# Reading a minibinder's interface with a bacterial sugar binding domain protein

The starting design is a 73-residue minibinder directed at a bacterial glycosyl hydrolase family 2, sugar binding domain protein.

Target: MPFVSQGNTMLCEGSSLLEGLLYKGYTTQNLSQFVQSMPLSADNNPYDGYSGEWRHNVDGTYQGMMATPVVQWAAKYGSKAVNISGQGTAGIKREITKGNSVVAWITYDYEAPEFKQMSWGRAVWNGHVVNVDGFKDGAYHVVDPVFGARWINAGTFENAFNVTGMAVAVR

Starting design: DKEKEFFKLLDELLSLGFYVVGKKGGYALLIDPNGKEYKIEVDSDEYDEEYIMEQVIKQLRKALKERKEELNQ

A model of the two together, with the target as the first chain:
């Protein structure tokens, strides 16, 4: 799985999606090029597109996007990406075994979730997004736009992932 | 059903020390404890998820059969 560093940006979703698109051969773009096609929310709702400032961290604001706009973004590149939210880690394993990586929403550094009520719903305030591209008994392999490629203990990953169960298979 | 069969085979392979990783070009590798690689191939033009799952299952069965034969030698 190619690694795409998000650098100083808040593009964990875009970086993790781009890793999957590069992996499948749908594009050769880098993150700076890829972001130019990113869906932006017109009403600060991350279910409609990227909400907030993406170029750098802005303390006290929500900065991110959810599964639906990630699927729409992938489709611009010919990917048949599918929202598999709610299918659990079984869905993740099924997709990986079929040759598809999975963009997964987790808590940052696998910490306990912090919640904040927003007009569009309850936010996981310490959210993060990674690409999951492998597994074994007791562990998942992730390509994290901040921390790089790692084997993560299955319980640790699952605790962070199961907070929302949100995931997109990059087909 | 095919999903139950898939997870039955997958869990058995994992218990034997196999792991699964993606490979550049968009396919999965199933890797045994000795590093032997089994490529999981699906027809990239296929749209029928049930057919795709059957092809994956067939390849999991093959890998499991080969490993069991190796362990019995």
């Amino acid at each position: 799985m190619p690694f795409v560093s998000q650098g100083n940006t808040m593009l964990c979703e875009g970086s993790s999606l781009l890793e999957g698109l590069l992996y499948k051969g749908y594009t050769t773009q880098n993150l700076s090029q890829f972001v130019q096609s990113m869906p932006l929310s017109a009403d600060n709702n991350p279910y409609d597109g990227y909400s907030g400032e993406w170029r750098h961290n802005v303390d006290g604001t929500y900065q991110g996007m959810m599964a639906t706009p990630v699927v729409q973004w992938a489709a611009k590149y010919g990917s048949k990406a599918v929202n598999i939210s709610g299918q659990g880690t079984a869905g993740i394993k099924r997709e990986i075994t079929k040759g598809n990586s999975v963009v997964a929403w987790i808590t940052y550094d696998y910490e306990a979730p912090e919640f904040k009520q927003m007009s569009w719903g309850r936010a996981v305030w310490n959210g993060h997004v990674v690409n999951v591209d492998g597994f074994k008994d007791g562990a998942y392999h992730v390509v994290d736009p901040v921390f790089g490629a790692r084997w993560i203990n299955a319980g640790t990953f699952e605790n962070a992932f199961n907070v929302t169960g949100m995931a997109v298979a990059v087909r | 059903d095919k999903e139950k069969e898939f997870f039955k085979l997958l869990d058995e392979l994992l218990s034997l020390g196999f792991y699964v990783v993606g490979k550049k070009g968009g396919y999965a590798l199933l890797i045994d404890p000795n590093g032997k690689e089994y490529k999981i191939e699906v027809d990239s033009d296929e749209y029928d998820e049930e057919y795709i799952m059957e092809q994956v299952i067939k390849q999991l069965r093959k890998a499991l059969k080969e490993r069991k034969e190796e362990l019995n030698q």

The binder's first helix lies across target Ala90, Arg94, Thr97 and Phe135. Its first strand pairs with the target backbone at Asp133 and Phe135, the following turn meets target Tyr23, and its second helix faces target Lys98 and Arg171.

All structures and binding effects here are computed, not measured. Mutations are always in the binder, and each design is compared with its parent, the best design so far.

## The helices and the first strand

What follows from F6Q with K24V? Phe6 rests against target Arg94 and Thr97, while Lys24 grazes target Tyr23.

Result: The design scores far below the parent. Gln6 keeps only the Arg94 contact, and Val24 still grazes Tyr23. Losing the ring's broad surface may be the cost, though the mutations are not separated.

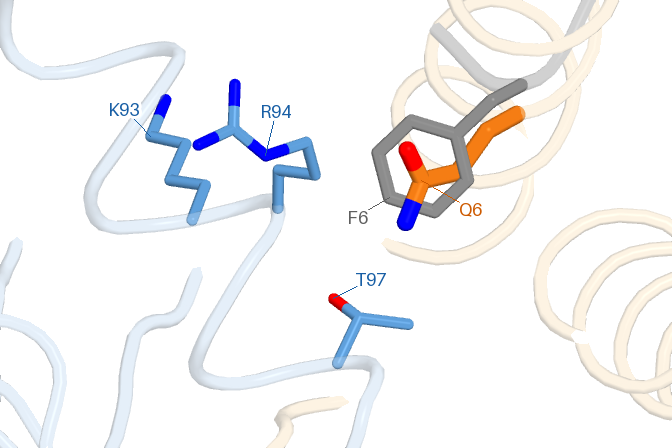
F6Q beside target Lys93, Arg94 and Thr97, with the old side chain gray, the new one orange and target residues blue. Only one of the repeated predictions is pictured each time, with dashes for its possible hydrogen bonds; the text goes by what most predictions agree on, which may be fewer bonds.

How do G26E and E49L fare? Gly26 hydrogen-bonds through its backbone to target Tyr23 and Lys24, and Glu49 forms salt bridges with target Lys98 and Arg171.

Result: This pair ranks worse. Neither new residue holds a lasting contact, so either the lost backbone bonds or the lost charge pairing could be responsible.

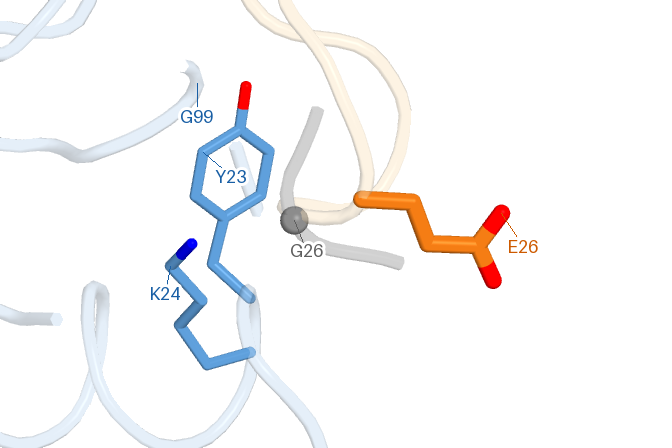
G26E with target Tyr23, Lys24 and Gly99.

What about Y19W and E49M? Tyr19 lies against target Lys136 and Trp151, and Glu49 has its salt bridges.

Result: The design scores below the parent. Trp19 keeps both neighbors, whereas uncharged Met49 merely leans on Lys98, making the missing salt bridges the likelier cause.

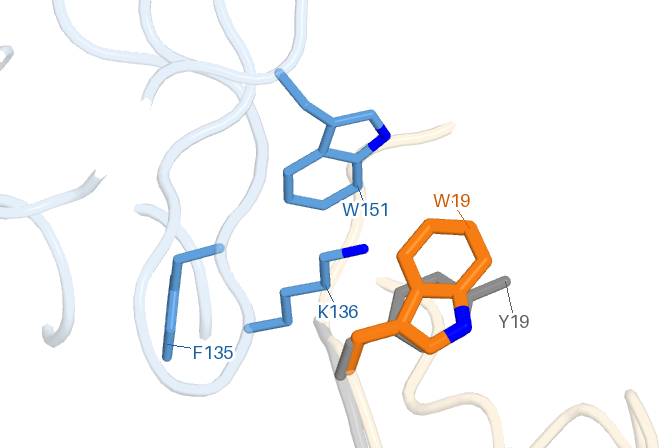
Y19W with target Phe135, Lys136 and Trp151.

What happens with Y19E, V20W, G25E and Y47D? Tyr19 touches target Lys136 and Trp151, Val20 and Gly25 make backbone bonds to target Phe135 and Tyr23 respectively, and Tyr47 touches target Lys80.

Result: The ranking is far worse. Trp20 reaches target Ile96 and Thr97, and Asp47 forms a salt bridge with Lys80, but Glu19 leaves Trp151 and Glu25 loses its backbone bond. Crowding or a disturbed turn may outweigh the gains.

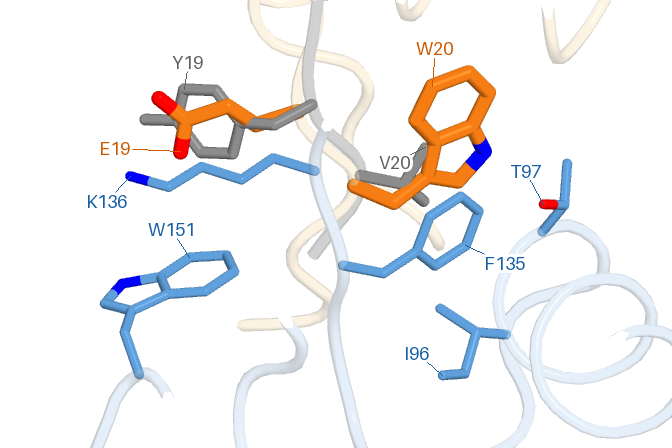
V20W and Y19E with target Ile96, Thr97, Phe135, Lys136 and Trp151.

How do K23A and V42Y compare? Lys23 bonds through its backbone to target Tyr23, and Val42 only brushes target Lys98.

Result: This design ranks better and becomes the parent. Ala23 keeps the bond, while Tyr42 lies against Lys98 and hydrogen-bonds to its backbone. That added reach may help, although the alanine could also contribute.

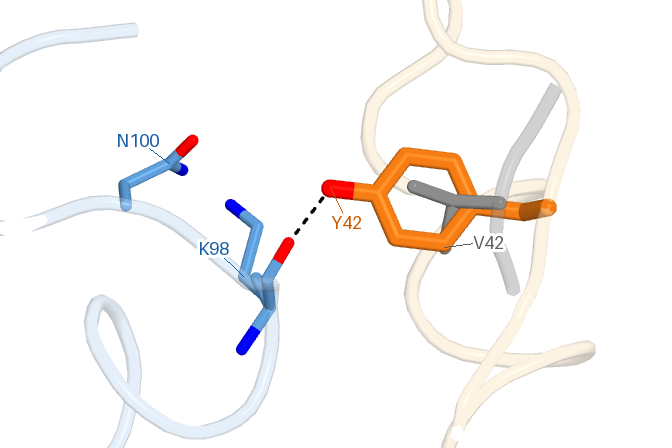
V42Y with target Lys98 and Asn100.

Where do L10I, A23F, Y47V and I52L land? Leu10 touches target Phe135, Ala23 bonds to target Tyr23, Tyr47 now has no stable partner, and Ile52 meets target Lys98.

Result: They land far below the parent. Ile10 retains Phe135, but Phe23 loses the backbone bond, Leu52 leaves Lys98, and Glu49 parts from target Arg171. The damage seems spread across the interface.

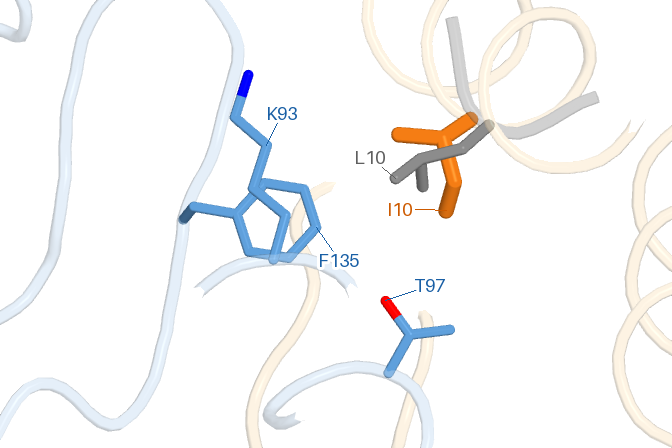
L10I with target Lys93, Thr97 and Phe135.

What do E3I, F6I, V21L and K24S do? Glu3 pairs with target Arg94, Phe6 covers Arg94 and Thr97, Val21 touches target Trp151, and Lys24 grazes target Tyr23.

Result: The design ranks far worse. Leu21 shifts to target His141 and Ser24 settles against Tyr23, but both isoleucines lose touch with the target. Binder Leu10 also leaves Phe135, suggesting a displaced first helix.

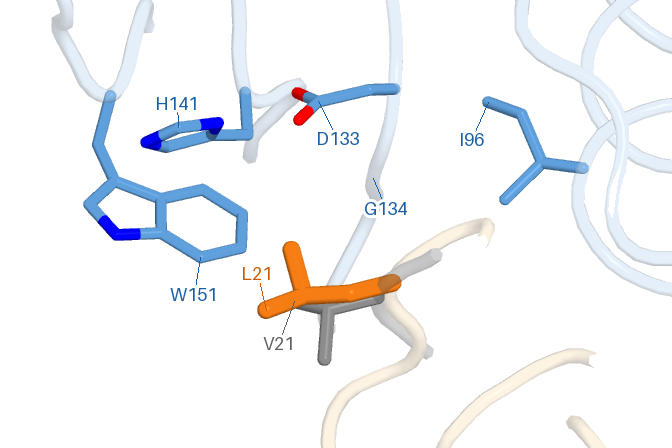
V21L with target Ile96, Asp133, Gly134, His141 and Trp151.

## The strand pairing and its surroundings

What is the effect of E3D and G22M? Glu3 forms a salt bridge with target Arg94, and Gly22 pairs with the backbone of target Asp133.

Result: The design scores above the parent and replaces it. Both interactions survive, and Met22 adds contacts with target Met1, Tyr23, Gly99, Asn100 and Ser101. Filling space that glycine left empty is the likely benefit, though it is not isolated.

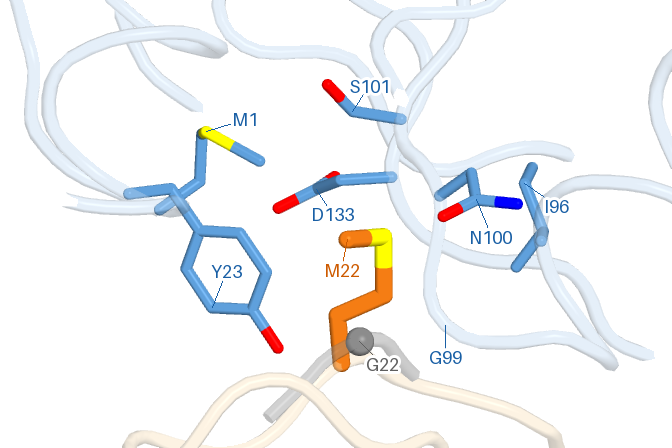
G22M with target Met1, Tyr23, Ile96, Gly99, Asn100, Ser101 and Asp133.

How about K24D with A28G? Lys24 skims target Tyr23, and Ala28 sits against target Thr97.

Result: The ranking is about the same, so the parent stays. Asp24 drifts out of contact and Gly28 only brushes target residues 96 to 99, suggesting that neither old side chain contributes much.

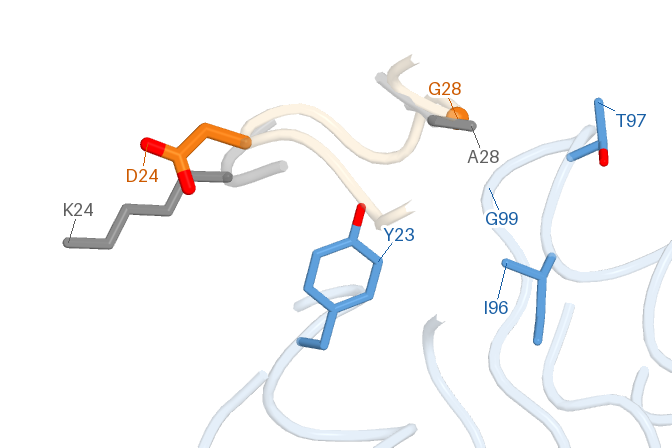
A28G and K24D with target Tyr23, Ile96, Thr97 and Gly99.

What comes of L14F and E49Y? Leu14 touches target Phe135 and Lys136. Glu49 bridges to target Lys98 and Arg171, with the like-charged target Glu95 nearby.

Result: The pair scores far below the parent. Phe14 adds target Asp137, but Tyr49 only skims Arg94 and Lys98. The lost salt bridges probably outweigh any relief from repulsion, and the larger Phe14 may share the blame.

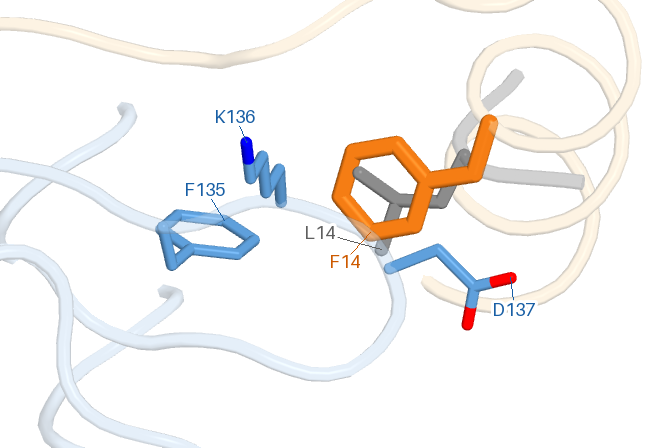
L14F with target Phe135, Lys136 and Asp137.

How do Y19L and K24E perform? Tyr19 rests on target Lys136 and Trp151, with Lys24 at the fringe of target Tyr23.

Result: They score level with the parent, which is kept. Leu19 touches only Lys136 and Glu24 has no lasting partner, so this Trp151 contact appears dispensable.

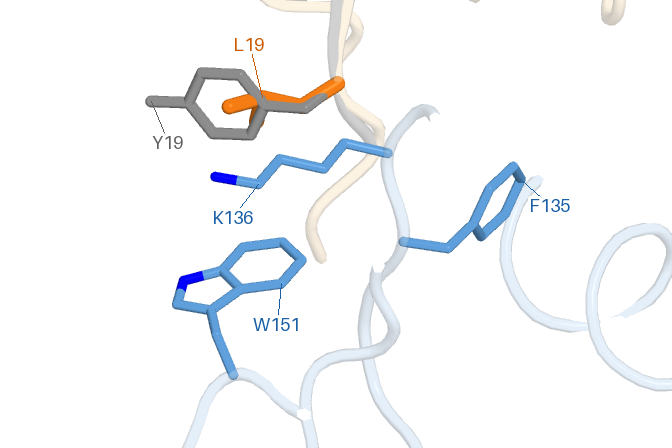
Y19L with target Phe135, Lys136 and Trp151.

And Y19I with V20M? Tyr19 meets target Lys136 and Trp151, while Val20 both touches and backbone-pairs with target Phe135.

Result: The ranking hardly moves, and the parent remains. Ile19 and Met20 preserve these contacts, and Met20 adds target Thr97. Flexible methionine may fit more readily than the earlier tryptophan.

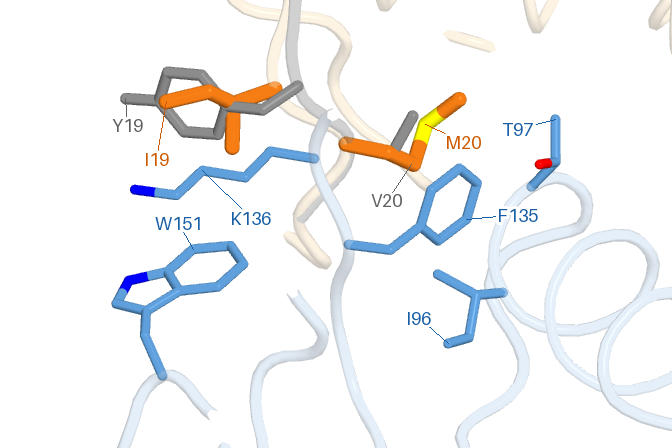
V20M and Y19I with target Ile96, Thr97, Phe135, Lys136 and Trp151.

What do M22V, Y42V, D45N and Y51K bring? Met22 sits among target Met1, Tyr23 and residues 99 to 101, Tyr42 bonds to target Lys98, and Asp45 and Tyr51 lack stable target partners.

Result: This design ranks better and is carried forward. Val22 trades Met1 for target Ile96, while Val42 gives up the hydrogen bond. Backbone bonding to Tyr23 shifts to binder Lys24 and Gly25. Valine's preference for strands may help, but no mutation can be credited alone.

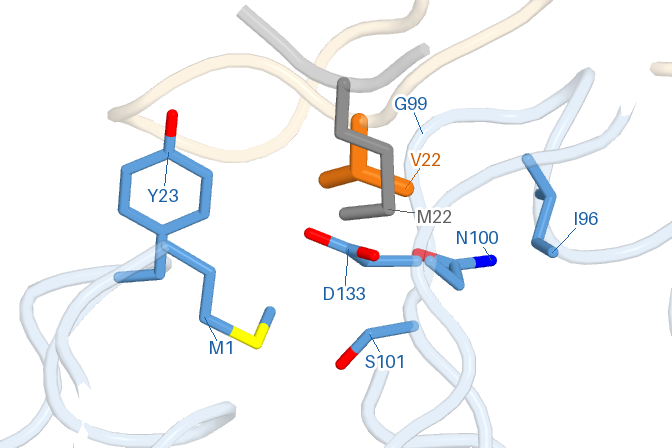
M22V with target Met1, Tyr23, Ile96, Gly99, Asn100, Ser101 and Asp133.

## The first helix and nearby side chains

What happens with L10K and E49R? Leu10 nestles against target Lys93 and Phe135, and Glu49 pairs with target Lys98 and Arg171.

Result: The design ranks far worse, and its placement on the target cannot be reliably predicted. Both mutations would bring positive charge toward basic residues, and Lys10 also replaces a hydrophobic contact.

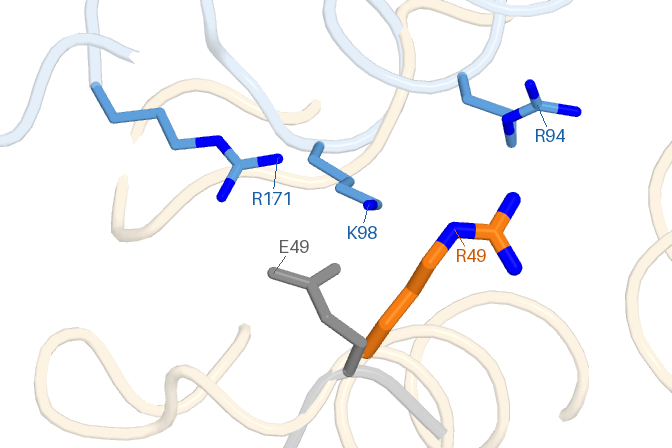
E49R, laid onto the parent's pose, with target Arg94, Lys98 and Arg171.

How do L14Q, F18H, A23K and V42A fare? Leu14 touches target Phe135 and Lys136, while Phe18, Ala23 and Val42 graze target Lys136, Tyr23 and Lys98 respectively.

Result: The set scores below the parent. Gln14 gains a hydrogen bond to the Lys136 backbone, His18 loses contact, and the other two remain marginal. A polar side chain may suit Phe135 less well, but the contacts leave the cause unclear.

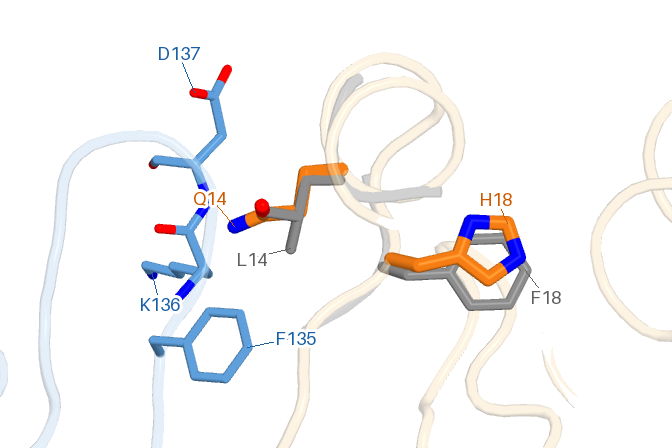
L14Q and F18H with target Phe135, Lys136 and Asp137.

What about F6M, L10M, K24Q and A28P? Phe6 covers target Arg94 and Thr97, Leu10 meets target Lys93 and Phe135, Lys24 bonds to target Tyr23, and Ala28 touches Thr97.

Result: The ranking is far worse. The methionines keep most contacts, but Gln24 loses the backbone bond. Pro28 touches more of the target, yet lacks a backbone NH and may distort its strand.

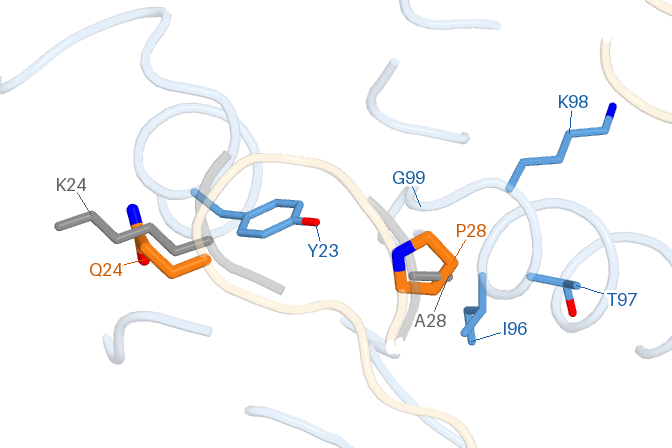
A28P and K24Q with target Tyr23, Ile96, Thr97, Lys98 and Gly99.

Where do F6Y and A23Q leave the design? Phe6 lies over target Arg94 and Thr97, and Ala23 grazes target Tyr23.

Result: It scores about even with the parent, which stays. Tyr6 keeps the ring contacts and hydrogen-bonds to Thr97 and the target Lys93 backbone, while Gln23 bonds to Tyr23. These bonds may only repay the cost of shedding water.

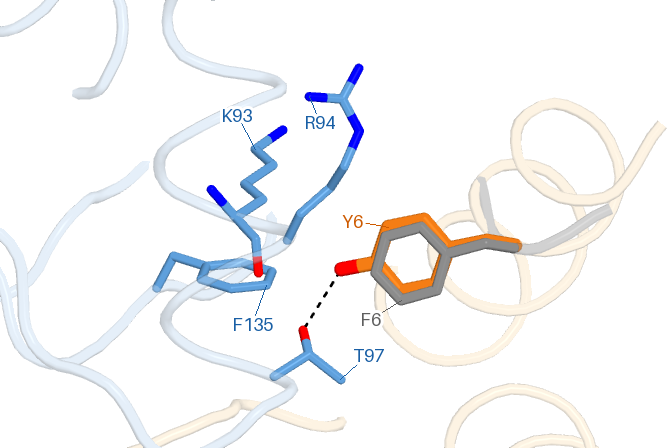
F6Y with target Lys93, Arg94, Thr97 and Phe135.

## The whole interface

The best design carries E3D, G22V, K23A, D45N and Y51K. It ranks far better than the start, and its interface is predicted with confidence.

Final design: DKDKEFFKLLDELLSLGFYVVVAKGGYALLIDPNGKEYKIEVDSNEYDEEKIMEQVIKQLRKALKERKEELNQ

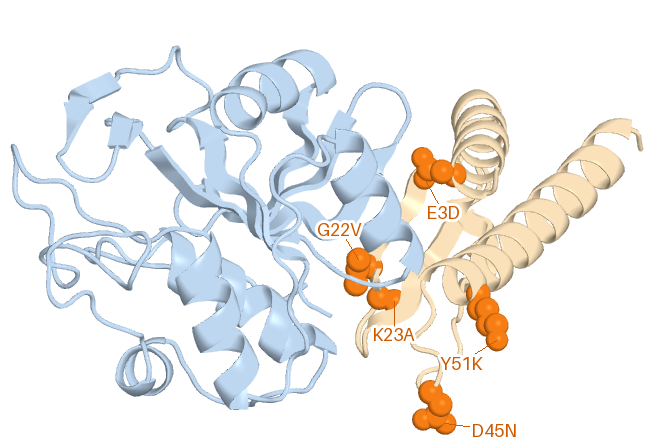
The final complex, with the target pale blue, the binder pale orange and side chains that differ from the start as orange spheres.

Because mutations come in groups, preferences at single positions are inferences. The predictions favor a binder strand paired with target Asp133 and Phe135, with valine or methionine at binder position 22 filling the space beside target Tyr23 and residues 99 to 101. On the first helix they favor an aromatic ring at position 6, over target Arg94 and Thr97, and leucines at 10 and 14 against target Phe135. They also favor an acid at position 3 for target Arg94 and glutamate at 49 for target Lys98 and Arg171.

Binder positions 19 and 24 tolerate some variety, and extra hydrogen bonds alone do not ensure better predicted binding. The predictions argue against removing the acid at 49, placing positive charge opposite the target's basic helix, replacing the glycines at 25 and 26 with glutamate, or putting proline at 28.